# Fitting a nanobody to a DUF6586 protein

How can a binder grip a surface that mixes charges with exposed aromatic rings? This site, on a DUF6586 family protein from Thalassolituus, combines a loop bearing a phenylalanine with helices rich in arginine and glutamate. All structures and binding effects described here come from calculation rather than experiment.

Target: MPPWLGQTNHKLYQARLVLDKARQCSDDAVLQDALETSALYLTHDAYISYLNELYELAGGSSMVSSLDEAMEQTRLIIGEMRELDSVRRDSFGWLATLLRQVEECRRPQQSKPRATEPAPAKLIALAAVSDNTERGEEIAGWRQSLSDLIDRQRENRQES

Starting nanobody: QVQLQESGGGLVQAGGSLRLSCAASGTDLKVIIYGWYRQAPGKERELVASIDTTGSAFYADSVKGRFTISRDNAKNTVYLQMNSLKPEDTAVYYCAVQIIGRDPGSYFGNYWGQGTQVTVSS

The predicted pose of the binder on its target:
């Protein structure tokens, strides 16, 4: 089994497991955020791993860490890489958003101190009811879109 | 509750100019990217331009050099200056914003305007 293919599948599986756990943590916003962020990084790891599957198919022999690097390091840009580049160029599409969110999570944030105001009991309820499920479902959608693209590209190679 | 208010569309002769605006309203918005999409009848919606938090802009090849996207962070507003308009630019133009939630690490999602018609007569 090629090492990159197994890693891609493993990272996608780990991301799904973590997202399932995040859904079960609606009463702990801090833990839910941590699980969602972990799933984001695992999904990104799967993407990078898949880029290395493609890089090897294109004759590459070293590790790449971005689509740009994979395309620059090979003279024959294969159709799978061209498709990923096309998908990525939609700035509000799932791939561009996934990549952007990874970068935003890695940057130090200049957040204003959230008020240290005396917290009424309702503030605790607002924080507990604050809807983090939308973020987790967006990440789950990006994971699924990545998985679907990978499956289709792999299937197309088997038919050729 | 995010609301997008688009303006500036209309009818213009080829070679003319229009400026589209889109203001995002809501409490405690953190817009991380603005975009303009367009869709002509019978065609797929396409990204025209986008601008991120660093001021970096992307343009579709078909509009590069003619259109300029800009943002006003104080007003949560994005603009599309469209110069040297061609009949091929005729489409409904949609504003798009991507918002991070009020808390660090929160994701709020993509929001879309209702669209504004731009018609370029030959």
């Amino acid at each position: 089994m090629p090492p990159w293919l197994g890693q891609t599948n493993h990272k996608l599986y780990q991301a799904r497991l973590v997202l399932d756990k995040a859904r079960q943590c609606s009463d702990d916003a801090v833990l839910q955020d941590a699980l969602e962020t972990s799933a984001l990084y695992l999904t990104h790891d799967a993407y990078i791993s898949y880029l290395n599957e493609l890089y090897e198919l294109a004759g590459g022999s070293s590790m790449v860490s971005s689509l740009d690097e994979a395309m620059e390091q090979t003279r024959l840009i294969i159709g799978e890489m061209r498709e990923l580049d096309s998908v990525r160029r939609d700035s509000f599409g799932w791939l561009a958003t996934l990549l952007r969110q990874v970068e935003e999570c890695r940057r130090p944030q200049q957040s204003k101190p959230r008020a240290t105001e005396p917290a009424p009991a309702k503030l605790i309820a607002l924080a507990a009811v604050s809807d983090n499920t939308e973020r987790g479902e967006e990440i789950a959608g990006w994971r699924q879109s990545l998985s679907d693209l990978i499956d289709r590209q792999r299937e197309n190679r088997q038919e050729s | 509750q995010v609301q997008l208010q688009e303006s500036g569309g209309g009818l213009v002769q080829a070679g003319g100019s229009l400026r589209l605006s889109c203001a995002a309203s809501g409490t405690d918005l953190k817009v991380i990217i603005y975009g303009w999409y367009r869709q002509a009848p019978g065609k797929e919606r396409e990204l025209v331009a986008s601008i991120d938090t660093t001021g970096s802009a992307f343009y579709a090849d078909s509009v590069k050099g003619r259109f300029t996207i800009s943002r006003d962070n104080a007003k949560n507003t994005v603009y599309l200056q469209m110069n040297s308009l061609k009949p091929e630019d005729t489409a409904v133009y949609y504003c798009a914003v991507q918002i991070i939630g009020r808390d660090p690490g929160s994701y709020f999602g993509n929001y879309w305007g209702q669209g504004t018609q731009v018609t370029v007569s030959s």

Numbering runs sequentially along each chain, without an antibody scheme. Residues belong to the binder unless labelled as the target's.

Initially, Ile33, Tyr37, Ala96, Gln98 and Asn110 surround target Phe92, while Tyr107 in CDR3 lies against the helices. Each round modifies the baseline, the best design so far.

## CDR3 and the charged helices

Round 1. What does I33D + P104Q + Y107E do to the starting design?

Prediction: The modelled interface deteriorates sharply, and no reliable pose emerges. Ile33 originally rests against target Phe92 and Arg100, Tyr107 against target Arg135, Glu138 and Trp142, and Pro104 grazes target Asp33. Acids probably suit the two aromatic neighbourhoods poorly.

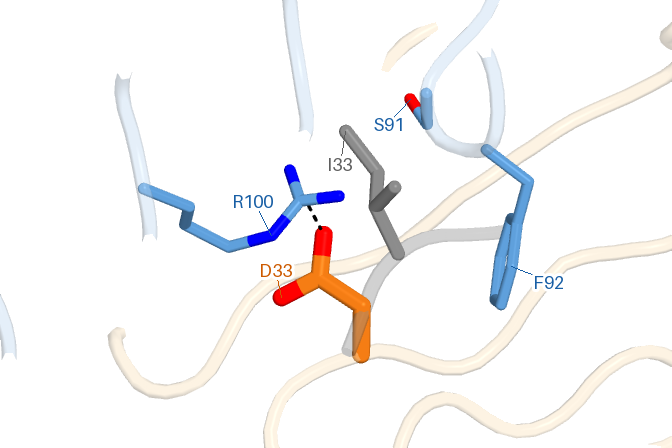
I33D beside target Ser91, Phe92 and Arg100, with the old side chain gray, the new one orange and target residues blue. Here and below, any dashes link polar atoms that lie close in one sampled model; the discussion ignores those that don't recur across predictions.

Round 2. How does S50G + G105D + Y107D fare?

Prediction: It falls far behind, again without a dependable pose. Glycine lacks the hydroxyl through which Ser50 bonds to target Ser91. The new aspartates occupy positions formerly near target Asp33 and Glu138, so repulsion may contribute.

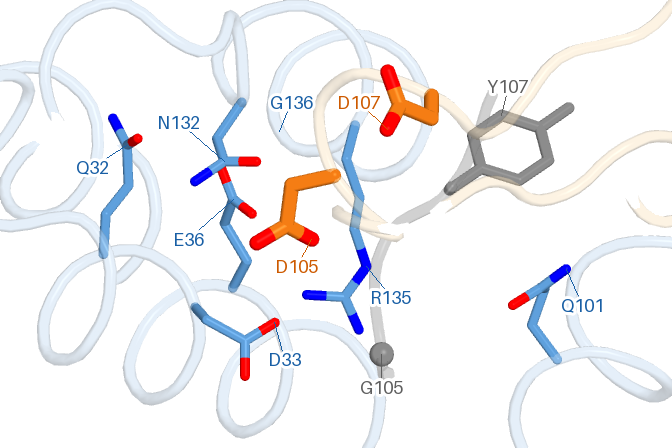
Y107D and G105D laid onto the earlier pose, near target Asp33, Arg135 and Glu138.

Round 3. What follows from D28T + Y107L + G109K?

Prediction: Computed binding goes up, making this the baseline. In a shifted pose, Leu107 keeps the tyrosine's partners and adds target Gln101 and Ile139. Lys109 forms a salt bridge with target Glu134, where glycine had no lasting contact, and the backbones of Ser106 and Phe108 bond to target Gln101. Thr28 stays clear of the target. Better packing and charge pairing plausibly outweigh lost contacts at Ile32 and Tyr37.

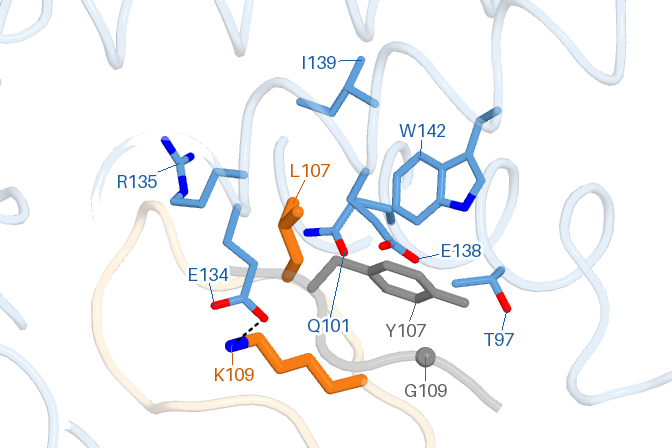
Y107L and G109K among target Gln101, Glu134, Arg135, Glu138, Ile139 and Trp142.

## Around the target's phenylalanine loop

Round 4. Where does S50T + P104I + S106G rank?

Prediction: This variant comes out behind. Thr50 trades the hydrogen bond to target Ser91 for contact with target Phe92, a possible cost. As the pose shifts, position 104 moves from target Gln109 to Glu134, while Gly106 preserves the backbone bond to target Gln101.

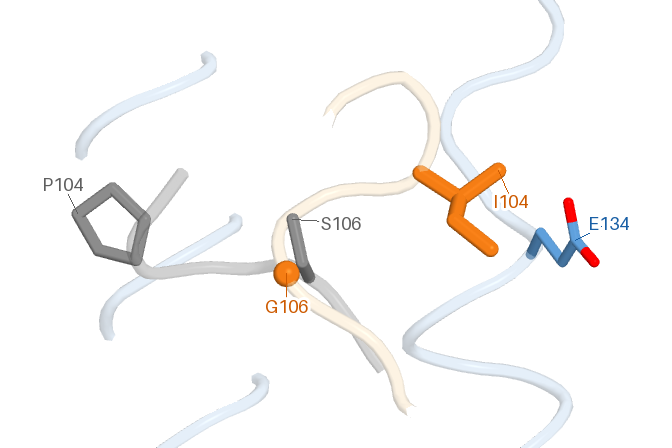
P104I and S106G near target Glu134, with the old binder laid onto the new pose.

Round 5. What happens with I33F + Y34R + V97S?

Prediction: A weaker binder is expected. Phe33 retains the isoleucine's partners and adds target Ser91, while positions 34 and 97 only brush target Phe92, before and after. These contacts do not explain the decline.

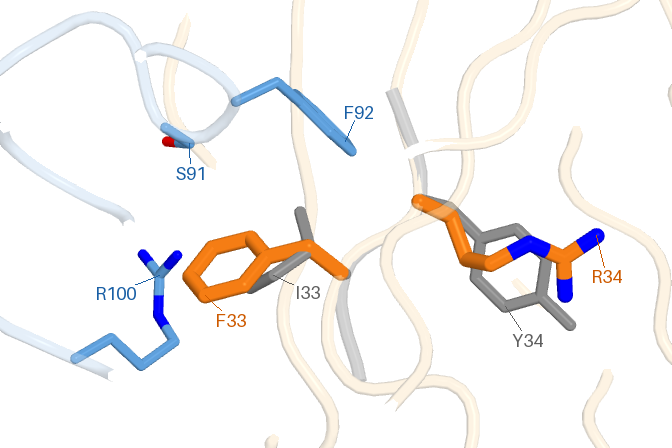
I33F and Y34R near target Ser91, Phe92 and Arg100, with the old binder laid onto the new pose.

Round 6. How does the interface respond to A96K + R102H + P104K?

Prediction: Computed binding drops steeply. Lys96 still meets target Phe92, but the pose shifts and Asn110 no longer nestles against that ring. His102 loses the arginine's faint contacts, and Lys104 leaves target Gln109 to skim target Asp33. A long, charged side chain may crowd the space that alanine fits.

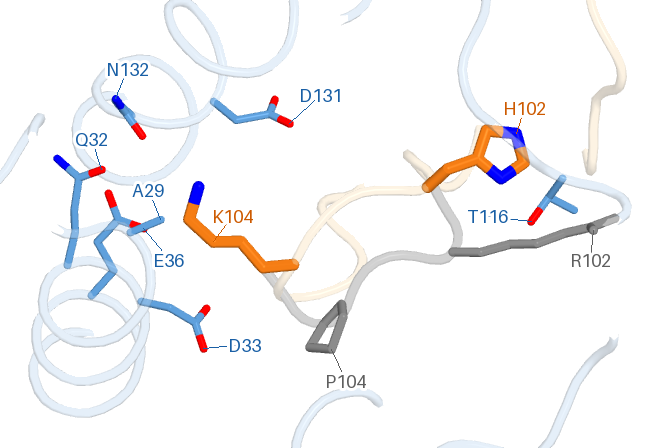
P104K and R102H near target Gln32, Asp33 and Glu36, with the old binder laid onto the new pose.

## The middle of CDR3 and the CDR2 edge

Round 7. What is the effect of P104I + F108L?

Prediction: The modelled interface improves, and both substitutions join the baseline. Ile104 now leans on target Asp33. Leu108 keeps target Arg100 and Gln101 as neighbours but exchanges target Glu104 for Thr97. The pose shifts, restoring Ile32's contact with target Arg100 and Tyr37's bond to the target Phe92 backbone, and Ser106's hydroxyl bonds to target Gln101. Leucine may let the loop settle better, although neither substitution is tested alone.

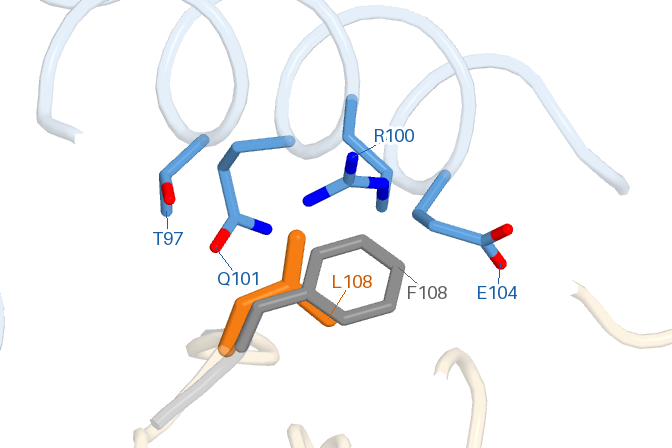
F108L beside target Thr97, Arg100, Gln101 and Glu104.

Round 8. Does F58I + R102I alter the picture?

Prediction: Computed binding is essentially level, so the baseline stays. Ile58 only grazes target Arg89, on which the phenylalanine rests, and previously unengaged position 102 now brushes target Ser111 and Lys112. Both positions appear peripheral.

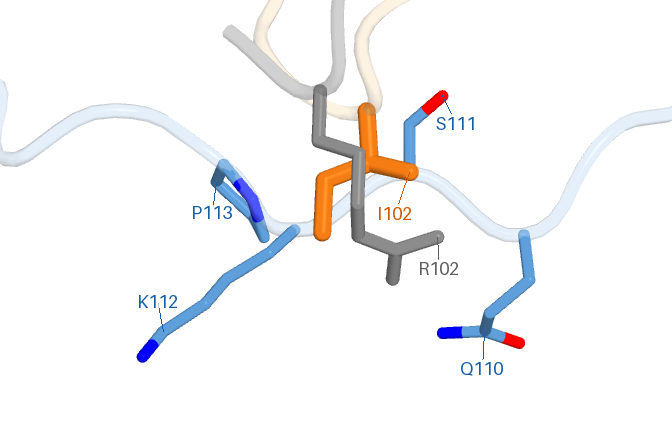
R102I near target Ser111 and Lys112.

Round 9. What comes of S106G + L107I + N110D?

Prediction: It roughly ties with the baseline, which is retained. Gly106 lacks the hydroxyl but keeps backbone bonds to target Gln101 and Arg135. Ile107 exchanges target Glu134 for Gln101 and Trp142, while Asp110 loses the bond to the target Phe92 backbone. Gains and losses may cancel.

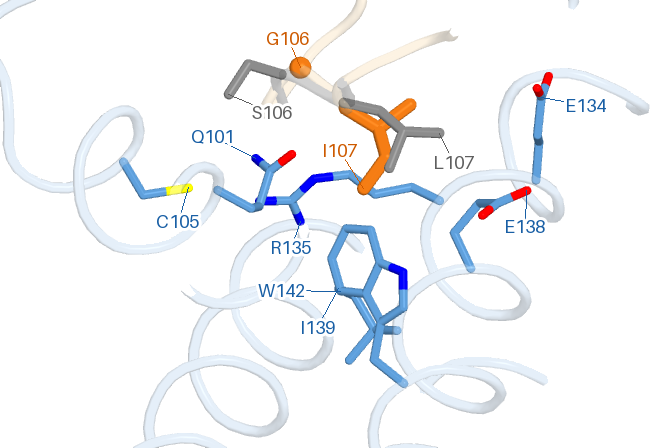
L107I and S106G among target Gln101, Arg135, Glu138 and Trp142.

Round 10. How does I33N + Y34I + S106H compare?

Prediction: A much weaker binder is expected. Asn33 keeps the old contacts and adds a bond to target Ser91, but puts a polar group beside target Phe92. Ile34, like the tyrosine, hardly reaches that ring. His106 meets target Gln109 while losing the side-chain bond to target Gln101 and the backbone bond to target Arg135, which may be costly.

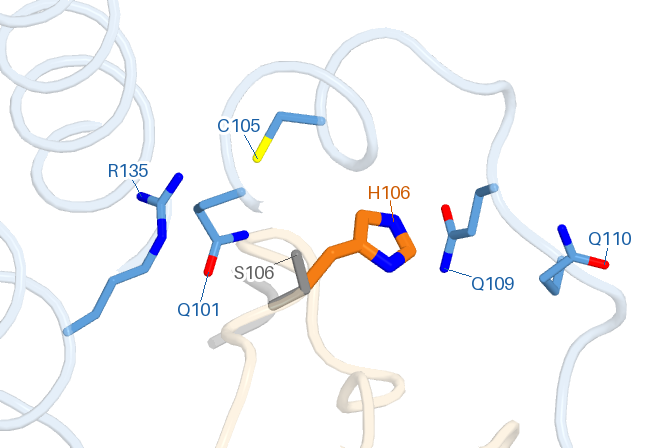
S106H near target Gln101, Gln109 and Arg135.

Round 11. And F58I + S106K?

Prediction: The modelled interface is about as good as before, and neither substitution is kept. Ile58 again loosens contact with target Arg89. Lys106 preserves both backbone bonds and reaches the backbone of target Glu104 and Arg107. Together with round 9, this suggests that the main chain at 106 matters more than the hydroxyl.

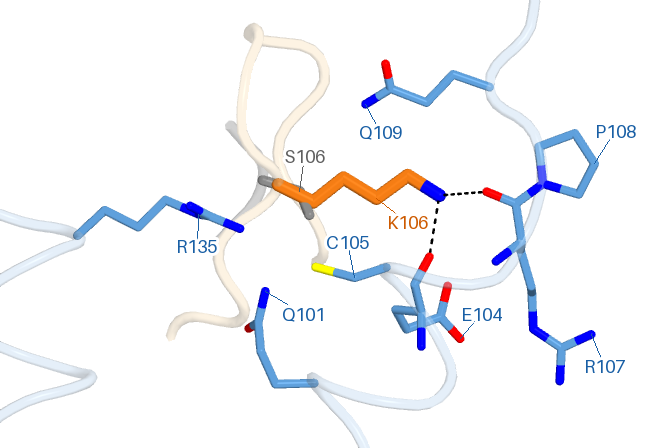
S106K near target Gln101, Glu104, Arg107 and Arg135.

Round 12. What does S106A + L108Y produce?

Prediction: It comes out far behind. Tyr108 leaves target Arg100 for Glu138 and Trp142, forming a hydrogen bond to the glutamate. The pose shifts, and positions 106 and 108 both lose their backbone bonds, despite new salt bridges elsewhere. Since glycine and lysine at 106 preserve those bonds, the bulky tyrosine is the likelier cause.

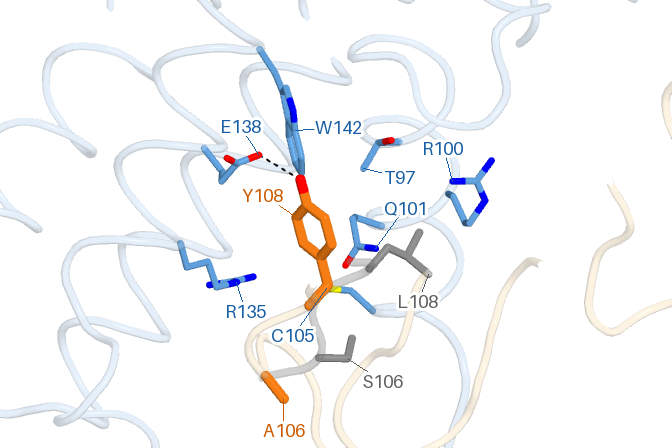
L108Y and S106A among target Gln101, Arg135, Glu138 and Trp142.

## CDR1 and CDR3 together

Round 13. Where does Y34L + I104V + L107F land?

Prediction: Computed binding goes down. The shorter Val104 no longer reaches target Asp33, and Phe107 retains target Arg135 but loses Glu134 and Glu138. Position 34 remains marginal to target Phe92. Reduced CDR3 packing is a plausible explanation.

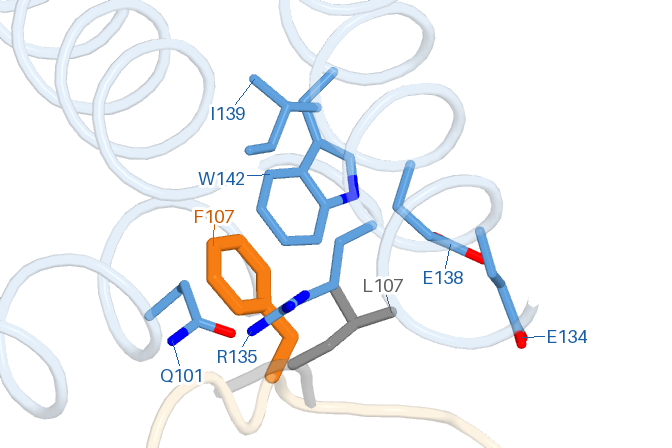
L107F near target Glu134, Arg135 and Glu138.

Round 14. What does I33L + G105S change?

Prediction: Expected binding hardly moves, and the baseline holds. Leu33 stays on target Phe92, swapping target Arg100 for Ser91. Ser105 turns glycine's glancing contacts into a hydrogen bond with target Asp33 and packing against target Arg135, with no clear net benefit.

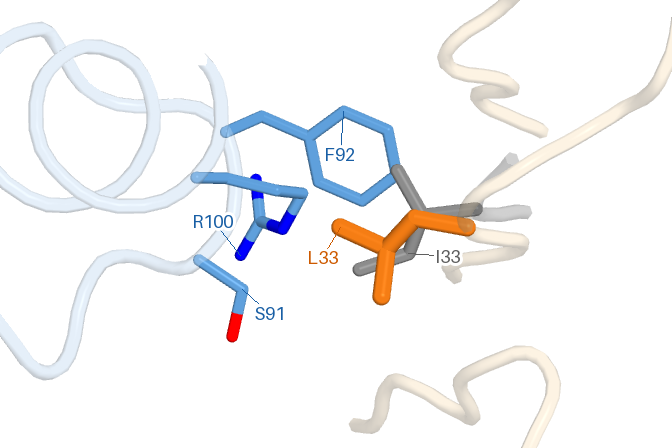
I33L beside target Ser91, Phe92 and Arg100.

Round 15. How about V97Q + D103S?

Prediction: The variant draws level and is not carried forward. Position 97 still only skims target Phe92, and neither residue at 103 makes a lasting contact, consistent with the unchanged outcome.

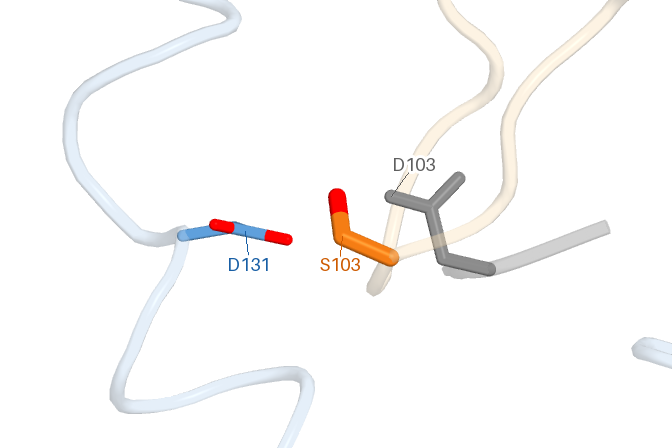
D103S with target Asp131.

Round 16. What results from I32L + I100Y + L107F?

Prediction: The modelled interface deteriorates. Leu32 moves from target Arg100 to Glu104, and Tyr100 hydrogen-bonds to that glutamate where isoleucine packed against it. Phe107 keeps the leucine's partners this time, but Ile104 loses target Asp33. The displaced contacts at 32 and 104 may be responsible.

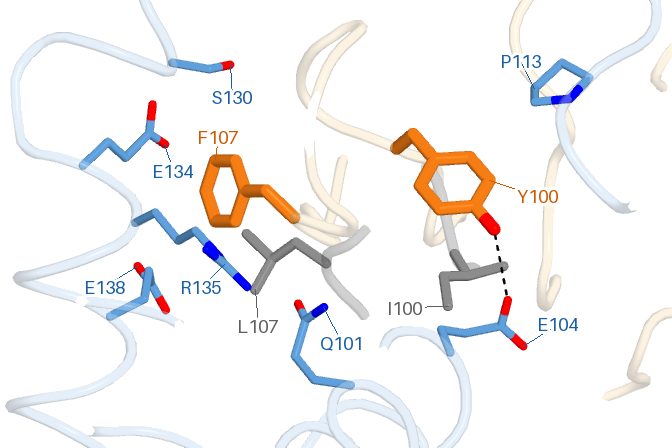
L107F and I100Y near target Glu104, Glu134, Arg135 and Glu138.

Round 17. How does I32H + Y34V + L108I perform?

Prediction: Computed binding falls heavily. His32 loses target Arg100 and finds no steady replacement, while Val34 remains on the fringe of target Phe92. Ile108 reproduces the leucine's contacts, yet Ile104 leaves target Asp33 and Ser106's hydroxyl releases target Gln101. The loss could arise in either loop.

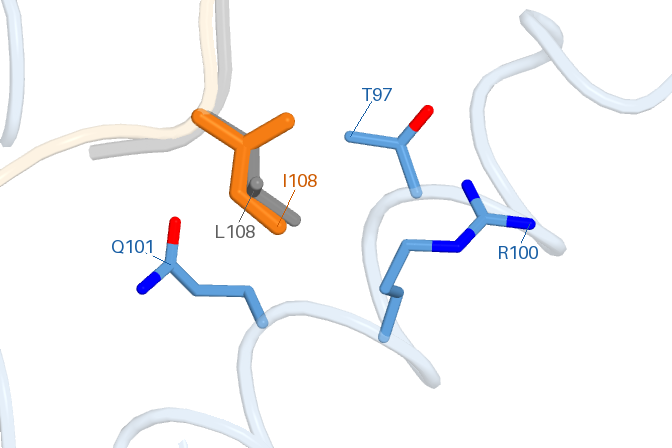
L108I beside target Thr97, Arg100 and Gln101.

## What this target asks of a binder

The best design is that of round 7, carrying D28T + P104I + Y107L + F108L + G109K. It ranks far ahead of the start in the prediction, with a confidently modelled interface.

Final nanobody: QVQLQESGGGLVQAGGSLRLSCAASGTTLKVIIYGWYRQAPGKERELVASIDTTGSAFYADSVKGRFTISRDNAKNTVYLQMNSLKPEDTAVYYCAVQIIGRDIGSLLKNYWGQGTQVTVSS

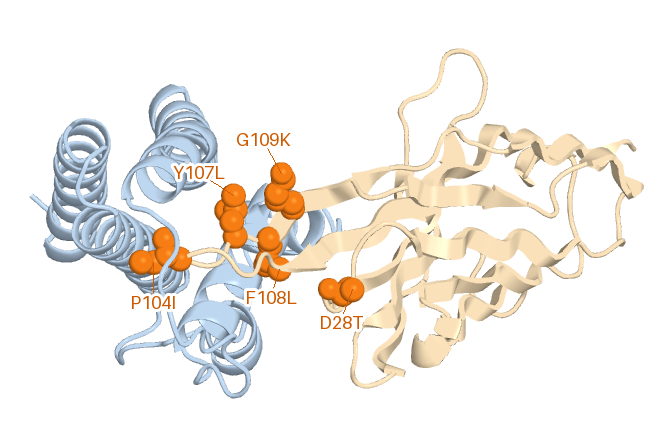
The whole final complex, with the target pale blue, the binder pale orange and side chains that differ from the start as orange spheres.

Around the target's loop, the predictions favor an aliphatic residue at 33, a small Ala96 and the hydrogen bonds of Tyr37 and Ser50. Ile32 rests on target Arg100, while Gln98 bonds to target Thr97 and Arg100. Every variant replacing Tyr34 falls behind, although its slight contact does not explain why and other substitutions always accompany it.

Along the helices, the predictions favor Ile104, leucine or isoleucine at 107, Leu108, and Lys109 paired with target Glu134. The backbone bonds from 106 and 108 appear worth preserving. Positions 58, 102 and 103 seem more forgiving.

The computed results argue against acids or phenylalanine at 107, polar residues at 32 and 33, lysine at 96 and tyrosine at 108, though each is tested only in combination. Despite the site's many charges, the favored pattern is aliphatic packing supported by hydrogen bonds and a well-placed salt bridge.